# Reading a minibinder's interface with a bacterial PAS domain

The target is a PAS domain-containing protein from Rhodococcus trifolii.

Target sequence: MPSFDEAQRADSATGSNNSANAELSAFFYLIVTCSQATSVHDEQGALVLFNPSCTSLLGYERGELSVMETPNIVHPEDAHLLHAAATPVVTSETERAAARVRLIRKNGDSISVELDISVARVAGRQFTVIVSTPIDDDAETDRTVTWAHAFG

Starting binder sequence: MKDLKLEEVKRADGMPFFLISAKSKEAAEAFVKKFSKKFFIMTLPNEDDGSYEIFVSGEEDDYDEIDFFLQ

Modelled complex:
Amino acid sequence: MPSFDEAQRADSATGSNNSANAELSAFFYLIVTCSQATSVHDEQGALVLFNPSCTSLLGYERGELSVMETPNIVHPEDAHLLHAAATPVVTSETERAAARVRLIRKNGDSISVELDISVARVAGRQFTVIVSTPIDDDAETDRTVTWAHAFG
Amino acid sequence: MKDLKLEEVKRADGMPFFLISAKSKEAAEAFVKKFSKKFFIMTLPNEDDGSYEIFVSGEEDDYDEIDFFLQ
């Protein structure tokens, strides 16, 4: 594989940029190979990466998620829960937060997930990392309990 | 694309990836438009000079296709 070896050696030409790119490459590799559905957002909240587990969870093909806005994936009634949980993390008031929201799959079905929201600082950049873990039908029961309470 | 350069090819356990630099936003967008349906891609701007770093999840067999596009 001589062309791979040649490309690898060429990347050492610029020292500080090479170090920053090595860190970003390791971060990218970690996210893309992670078995949990993971999305990465920049400091403005813009999506910069969905990993393969995210596309599998949501039923999209590659490329389809790369053009989607993040709010279209979170159920509109639950978007405020994501925003409320993420704000203290992005502003460094806390290191992590969790929220339970519904995500909207490509076919229009919702899926209940627990979000784990954290910050990663890599090569002088700050990213918000969101891991989505499916919740069983007990999350739907929790909404039902809340709804029954409201009638009380 | 004359404004795109392959900077690094790295074999990772189970998923090799590529690092590409783009001299402009337009060059980065062209790369993404061509390859986003095939690869997971992260693009990040360099604030210093308006260039972009493009991180691409690919495999060994994809090297020639990517390299050809960068010509």

The structures here are computer models, so every effect on binding is a prediction, not a measurement.

## The binder's sheet and its flanking loops

Is predicted binding better after the binder mutations K37P and I41L, or not? Lys37, in a loop, only grazes the target's Arg62 and Gly63, and Ile41, in the third strand, grazes its Phe28, Val48 and Leu49.

Not. It is far worse, and the model finds no reliable pose. Proline may strain the loop, or leucine may suit the strand less than isoleucine does. The starting binder remains the working design.

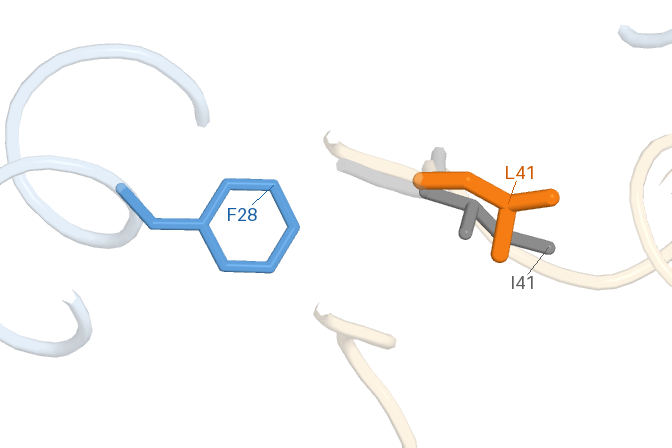
I41L near the target's Phe28, with the old side chain gray, the new one orange and target residues blue. Only one of the repeated predictions is pictured each time, with dashes for its possible hydrogen bonds; the description keeps to bonds found in a majority of the models.

Would Y52W with D67Y be favourable or unfavourable? Neither Tyr52, in the binder's fourth strand, nor Asp67, in its second helix, keeps steady contact with the target.

Neither; the prediction looks neutral. Trp52 reaches the target's Met68, while Tyr67 finds no lasting partner. An extra contact need not help, and the pair is left behind.

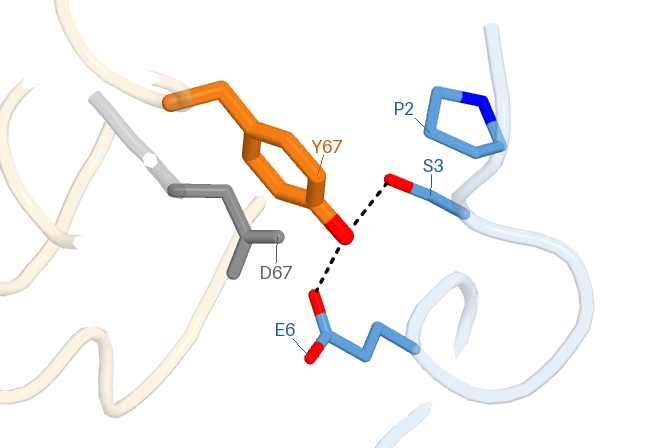
D67Y with the target's Pro2, Ser3 and Glu6.

Say we introduce E7H, F55L and E60M. The binder's Phe55, in the fourth strand, rests on Leu24, Ser25 and Phe28 of a target helix, while both glutamates lack steady contacts. Gain, loss, or no real change?

A large predicted loss, with no dependable pose. Removing the aromatic ring from that helix is the likeliest cause, though the other mutations may contribute.

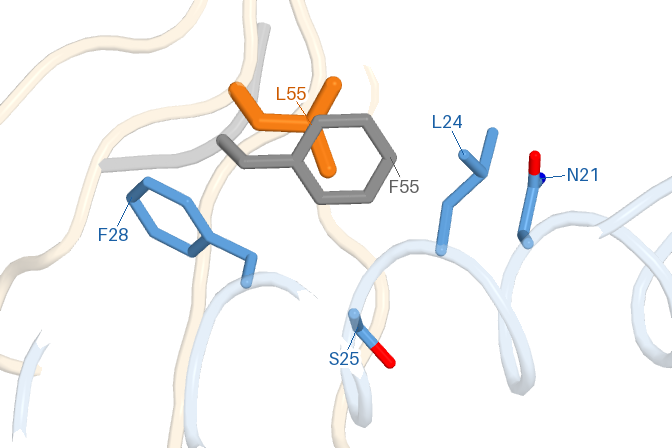
F55L with the target's Asn21, Leu24, Ser25 and Phe28.

Is the model's verdict better after F40E? Phe40, in the binder's third strand, lies against the target's Phe50, Asn51, Pro52, Thr55 and Arg62.

No, it is worse. Glu40 forms a salt bridge with Arg62 and touches Val32 and Pro52, but the pose shifts and the binder's Ala12 and Asp13 lose the target's Tyr29. Here the charge pair apparently cannot repay the lost packing.

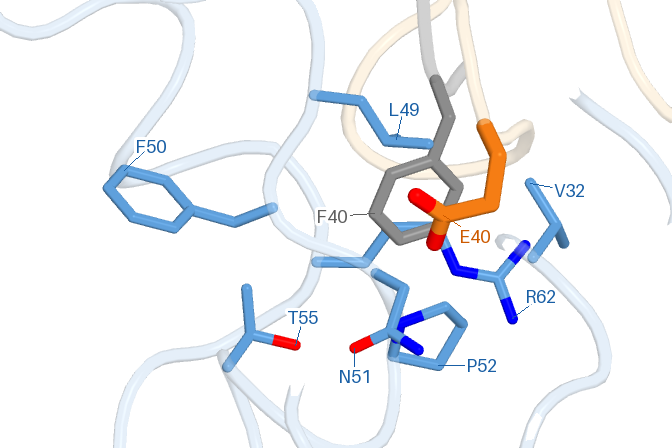
F40E with target residues including Phe50, Pro52 and Arg62.

Are A12I, E29R and L44I together favourable or unfavourable? On the binder's strands, Ala12 touches the target's Tyr29, and Leu44 meets its Leu24, Arg125 and Phe127. Glu29, in the binder's first helix, has no steady partner.

Favourable in the prediction, and this candidate becomes the working design. Ile12 spans the target's Ser25 and Tyr29, Arg29 forms a salt bridge with its Glu69, and Ile44 keeps Arg125 and Phe127. Fuller packing and complementary charge are both plausible reasons, but the credit cannot be divided.

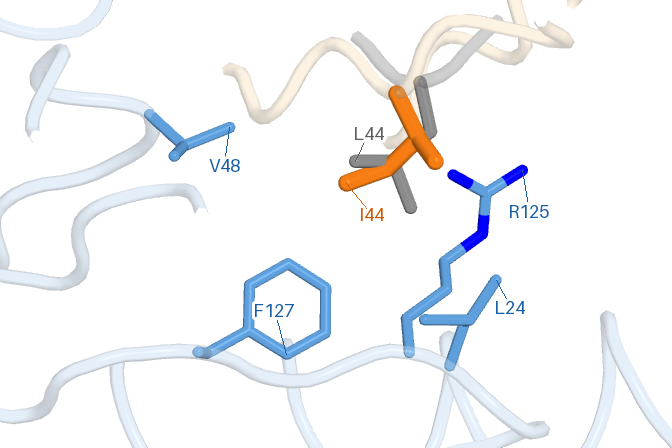
L44I with the target's Leu24, Val48, Arg125 and Phe127.

Suppose we add R29Y, M42W and E60T. The binder's Arg29 pairs with the target's Glu69, Met42 in the third strand contacts its Phe28, Val48 and Leu49, and Glu60 touches its Phe4, near the like-charged Asp5. Gain, loss, or little change?

A large computed loss. Trp42 reaches further, to the target's Leu24, Phe27 and Phe127. Tyr29 trades the salt bridge for a hydrogen bond, and Thr60 loses contact. Touching more is not always fitting better: tryptophan may crowd this site.

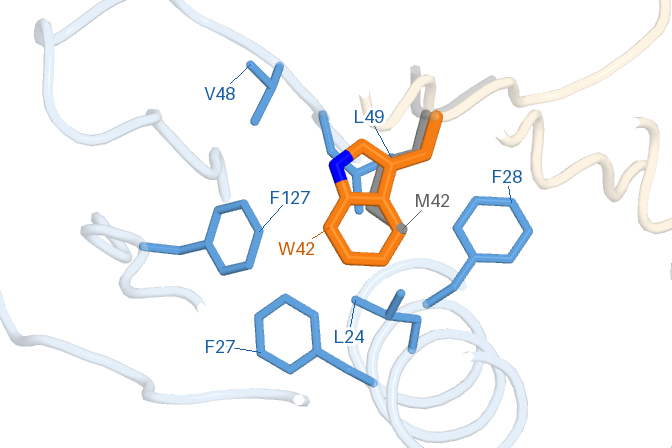
M42W among the target's Leu24, Phe27, Phe28, Val48, Leu49 and Phe127.

Is binding predicted to improve with E7P, L19M and R29Q? The binder's Glu7 brushes the target's Asp11, Leu19 rests on its Asn21, and Arg29 bridges to its Glu69.

No, it is much worse. Met19 keeps Asn21, but Pro7 and Gln29 hold no steady contact. Besides the missing salt bridge, proline removes a backbone hydrogen-bond donor from the first strand, which may disturb the sheet.

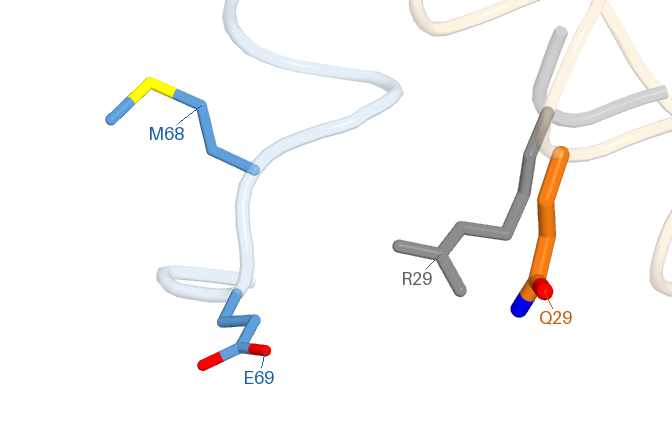
R29Q with the target's Met68 and Glu69.

Is E8S favourable or unfavourable? Glu8, in the binder's first strand, hardly reaches the target's Asp11.

Neither; it is predicted to be neutral. Ser8 settles against Asp11, but this position seems to matter little. The working design keeps Glu8.

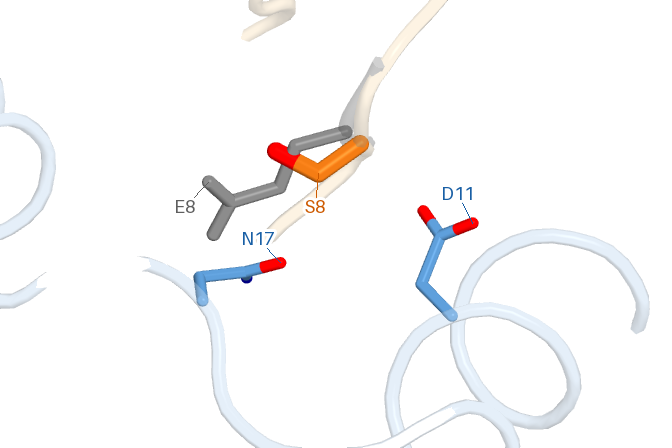
E8S with the target's Asp11 and Asn17.

Say we make D13E and F55N. The binder's loop residue Asp13 hydrogen-bonds to the target's Tyr29, and Phe55 covers its Leu24, Ser25 and Phe28. Gain, loss, or no real change?

A large loss in the model. Glu13 still touches Tyr29 but without the hydrogen bond. Asn55 hydrogen-bonds to Ser25 and keeps Phe28, yet gives up Leu24. A small polar group is probably a poor substitute for a ring on this largely hydrophobic surface.

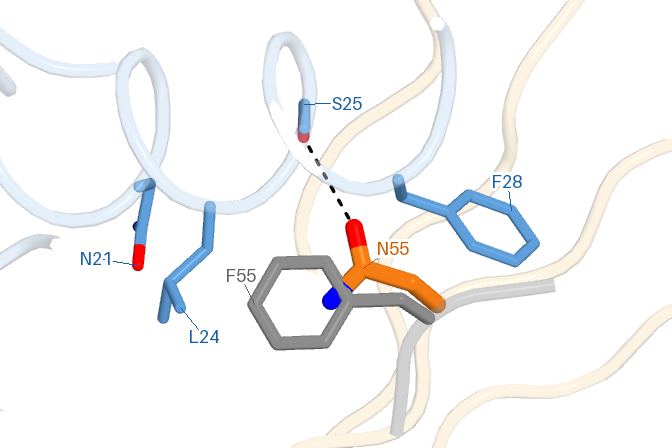
F55N with the target's Asn21, Leu24, Ser25 and Phe28.

Does predicted binding improve when V9I accompanies F40E? The binder's Val9 touches the target's Phe4 and Ala7, with a backbone hydrogen bond to Asp11. Phe40 lies on the target's Phe50, Asn51, Pro52 and Arg62.

No, it is worse. Ile9 adds the target's Gln8, and Glu40 bridges to Arg62, but the binder's Ser36 loses its backbone hydrogen bond with the target's Gly63. Again, the salt bridge seems not to cover what is lost.

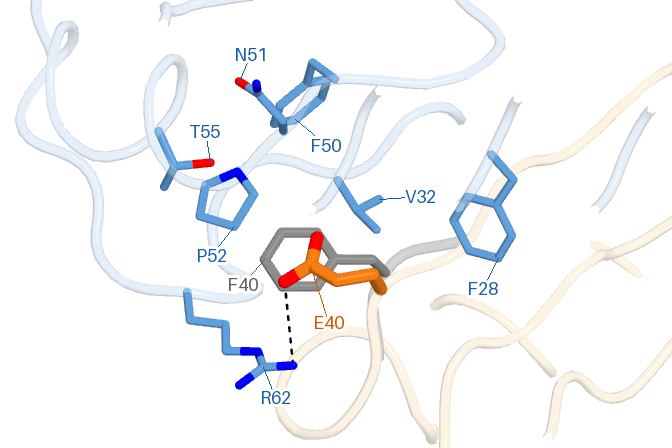
F40E with target residues including Phe28, Val32, Pro52 and Arg62.

## Around the edges of the interface

Are I12V, K37V and E60G favourable or unfavourable? The binder's Ile12 meets the target's Ser25 and Tyr29, Lys37 skims its Glu61, Arg62 and Glu64, and Glu60 touches its Phe4.

Neither; the computed result is about the same. Val12 keeps Tyr29 alone, Val37 makes a backbone hydrogen bond to Arg62, and Gly60 loses contact. Small gains and losses may cancel, and none of these mutations is kept.

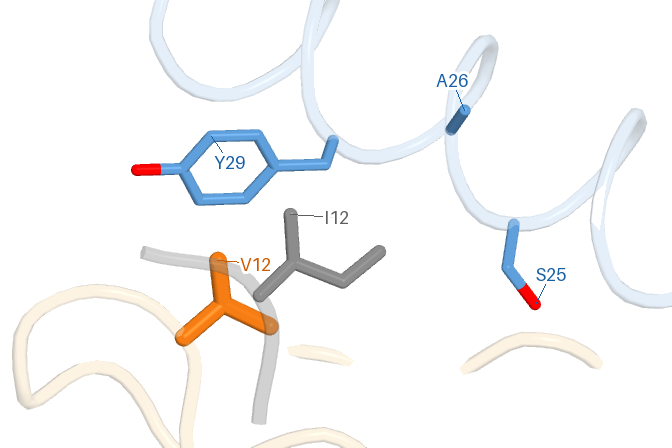
I12V with the target's Ser25, Ala26 and Tyr29.

Suppose we try K37H, E53N and D67Y, at binder positions that only brush the target: Lys37 near its Arg62, Glu53 near its Asn21 and Asp67 near its Met1. Gain, loss, or little change?

No real change is predicted. His37 and Asn53 remain marginal, while Tyr67 meets the target's Met1 and Pro2. The binder's Arg29 loses its salt bridge, which suggests that the bridge is not essential. The working design stays.

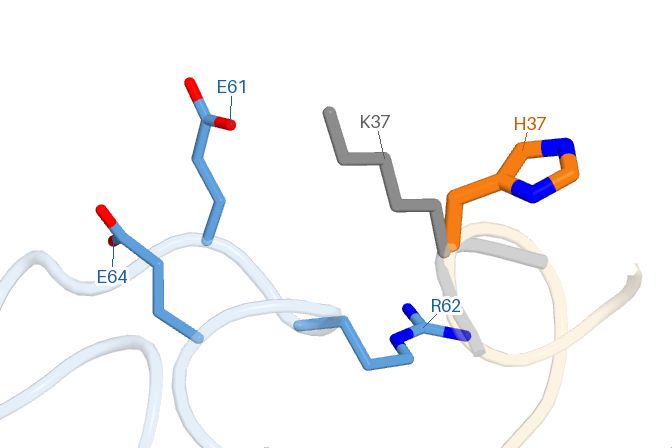
K37H with the target's Glu61, Arg62 and Glu64.

Is predicted binding better after F18Y, or not? Phe18, in the binder's second strand, rests against the target's Phe4.

Better, yes, and Tyr18 joins the working design. It has no steady target contact, and the binder's Val9 also lets go of the target's N-terminal stretch. Meanwhile, the binder's Phe17 gains the target's Val32, Ile44 gains Leu24, and Glu53 gains Asn21. The benefit may be indirect, through better seating of the sheet.

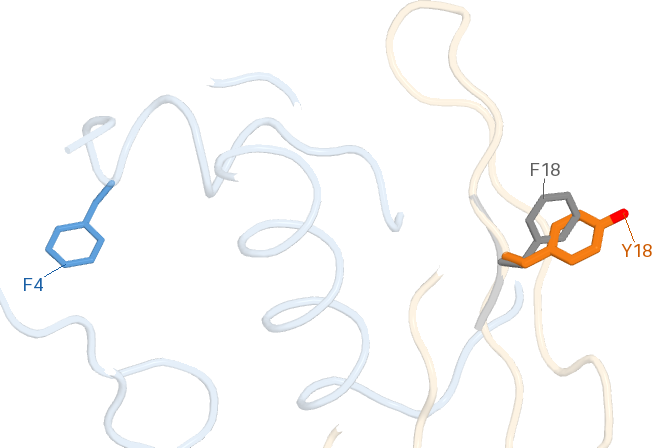
F18Y with the target's Phe4.

## The target's helical face and neighbouring loops

Is F17L with F40E favourable or unfavourable? The binder's Phe17, in the second strand, contacts the target's Phe28, Tyr29 and Val32, and Phe40 contacts its Phe50, Asn51, Pro52 and Arg62.

Favourable, the model predicts, and both enter the working design. Leu17 keeps Phe28, while Glu40 touches Phe28, Val32 and Pro52 and bridges to Arg62. The binder's Lys10 and Ile12 gain the target's Ser25, and Met15 gains its Tyr29.

Earlier candidates with Glu40 fared worse, so context seems to matter. The smaller Leu17 may let the sheet settle, but Tyr18 is also new since those candidates, and Leu17 could be helping despite Glu40.

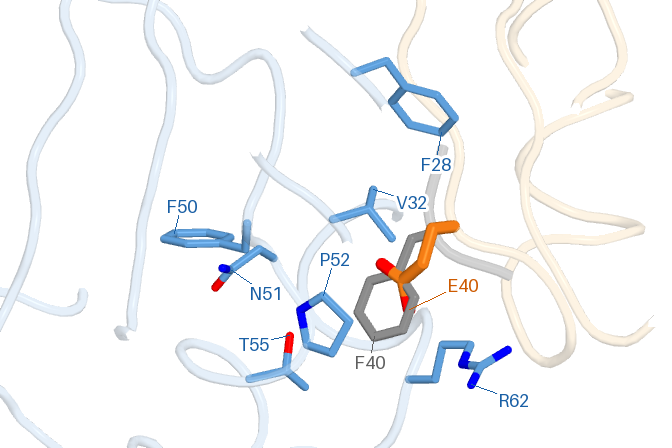
F40E with target residues including Phe28, Val32, Phe50, Pro52 and Arg62.

Say we introduce K37N, E40D and I41R. The binder's Glu40 bridges to the target's Arg62 amid Phe28, Val32 and Pro52, while Lys37 and Ile41 make only glancing contact. Gain, loss, or no real change?

A large predicted loss, with a shifted pose. The shorter Asp40 keeps the bridge but loses Phe28 and Val32. Arg41 hydrogen-bonds to the backbone of the target's Ser66, and Asn37 stays marginal. Lost reach at position 40 or a disturbed strand at 41 could be responsible.

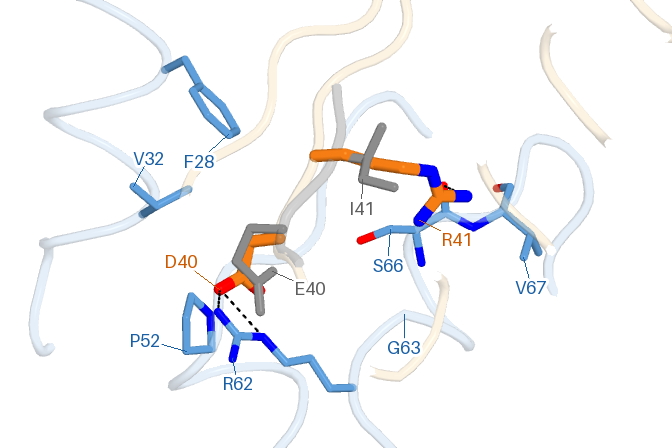
E40D and I41R with target residues including Phe28, Val32, Arg62 and Ser66.

Is computed binding better after K10M, I41T and V56N? On the binder's strands, Lys10 touches the target's Ser25, while Ile41 and Val56 only skim its surface around Phe28.

No, it is far worse. Met10 adds the target's Ala22, Thr41 and Asn56 remain peripheral, and the binder's Asp13 and Met15 lose their packing against Tyr29. The size of the drop is hard to explain from contacts alone. Polar replacements at 41 and 56 may weaken the binder's own fold.

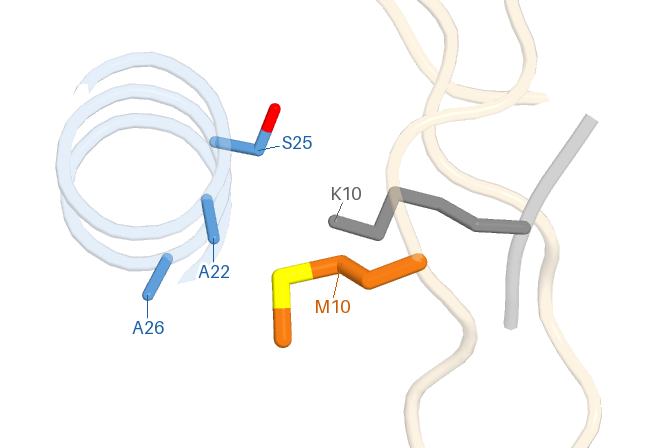
K10M with the target's Ala22, Ser25 and Ala26.

Is K33F favourable or unfavourable? Lys33, in the binder's first helix, just reaches the target's Val67.

Neither; it looks neutral in the model. Phe33 lies against Val67, but hydrophobic contact at this rim apparently adds little. Lys33 stays.

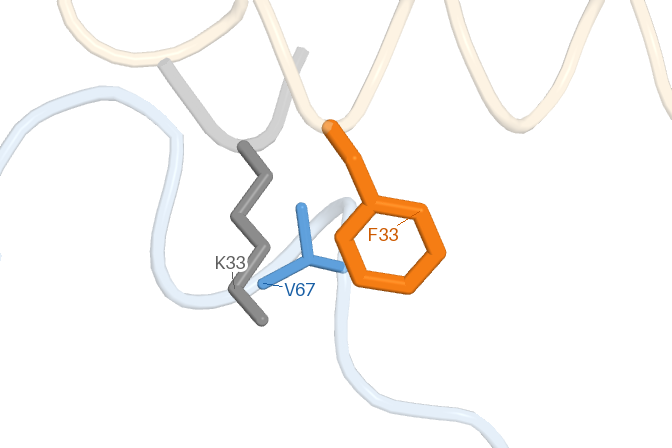
K33F with the target's Val67.

Suppose we make I12Y and S57D. The binder's Ile12 sits on the target's Ser25 and Tyr29, and Ser57, in the fourth strand, on its Phe28. Gain, loss, or little change?

A predicted loss. The pose shifts, Tyr12 contacts Ala26 and Tyr29, and the binder's Asp13 loses its hydrogen bond to Tyr29. Asp57 stays against Phe28. Tyrosine may be too bulky, or the charge may be unwelcome beside a nonpolar ring.

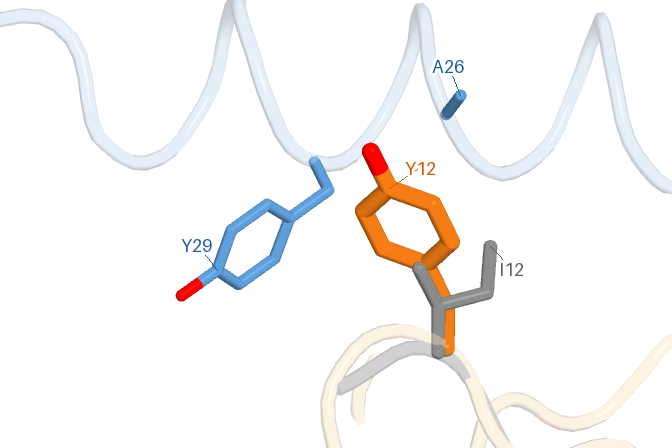
I12Y with the target's Ala26 and Tyr29, the old binder laid onto the new pose.

## What the target asks of a binder

The best design overall carries A12I, F17L, F18Y, E29R, F40E and L44I. It is predicted to bind far better than the starting binder, with a confidently modelled interface.

Final binder sequence: MKDLKLEEVKRIDGMPLYLISAKSKEAARAFVKKFSKKFEIMTIPNEDDGSYEIFVSGEEDDYDEIDFFLQ

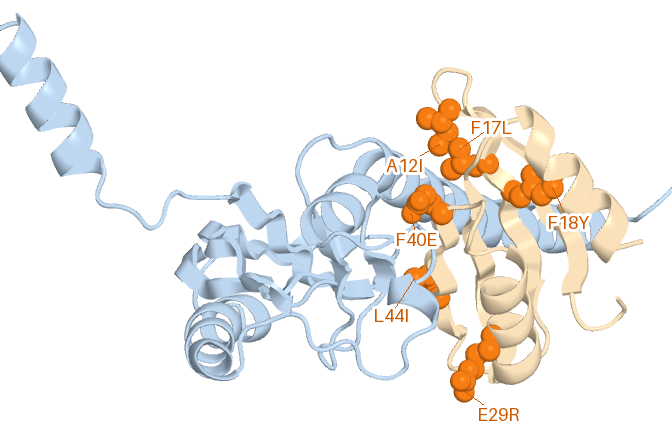
The final complex, with the target pale blue, the binder pale orange and side chains that differ from the start as orange spheres.

The predictions favor a sheet with well-fitted hydrophobic side chains against the target helix bearing Leu24, Ser25, Phe28 and Tyr29. On the binder, that means an aromatic Phe55, a flexible Met42, Leu17, and a medium-sized branched residue at 12, with Asp13 hydrogen-bonding to the target's Tyr29. The binder's Ile44 covers the target's Arg125 and Phe127, while the backbones of Pro45 and Lys38 hydrogen-bond to its Arg125 and Arg62. Glutamate at binder position 40 pairs with Arg62, but is favored only alongside Leu17 and Tyr18. Of the retained mutations, only F18Y shows a predicted benefit in isolation.

The predictions discourage shrinking Phe55, replacing Ile41, introducing proline at 7 or 37, and putting large rings at 12 or 42, though each of these came with other mutations. Extra contacts at the rim bring little predicted reward, so the fit against the central helix appears to deserve the most care.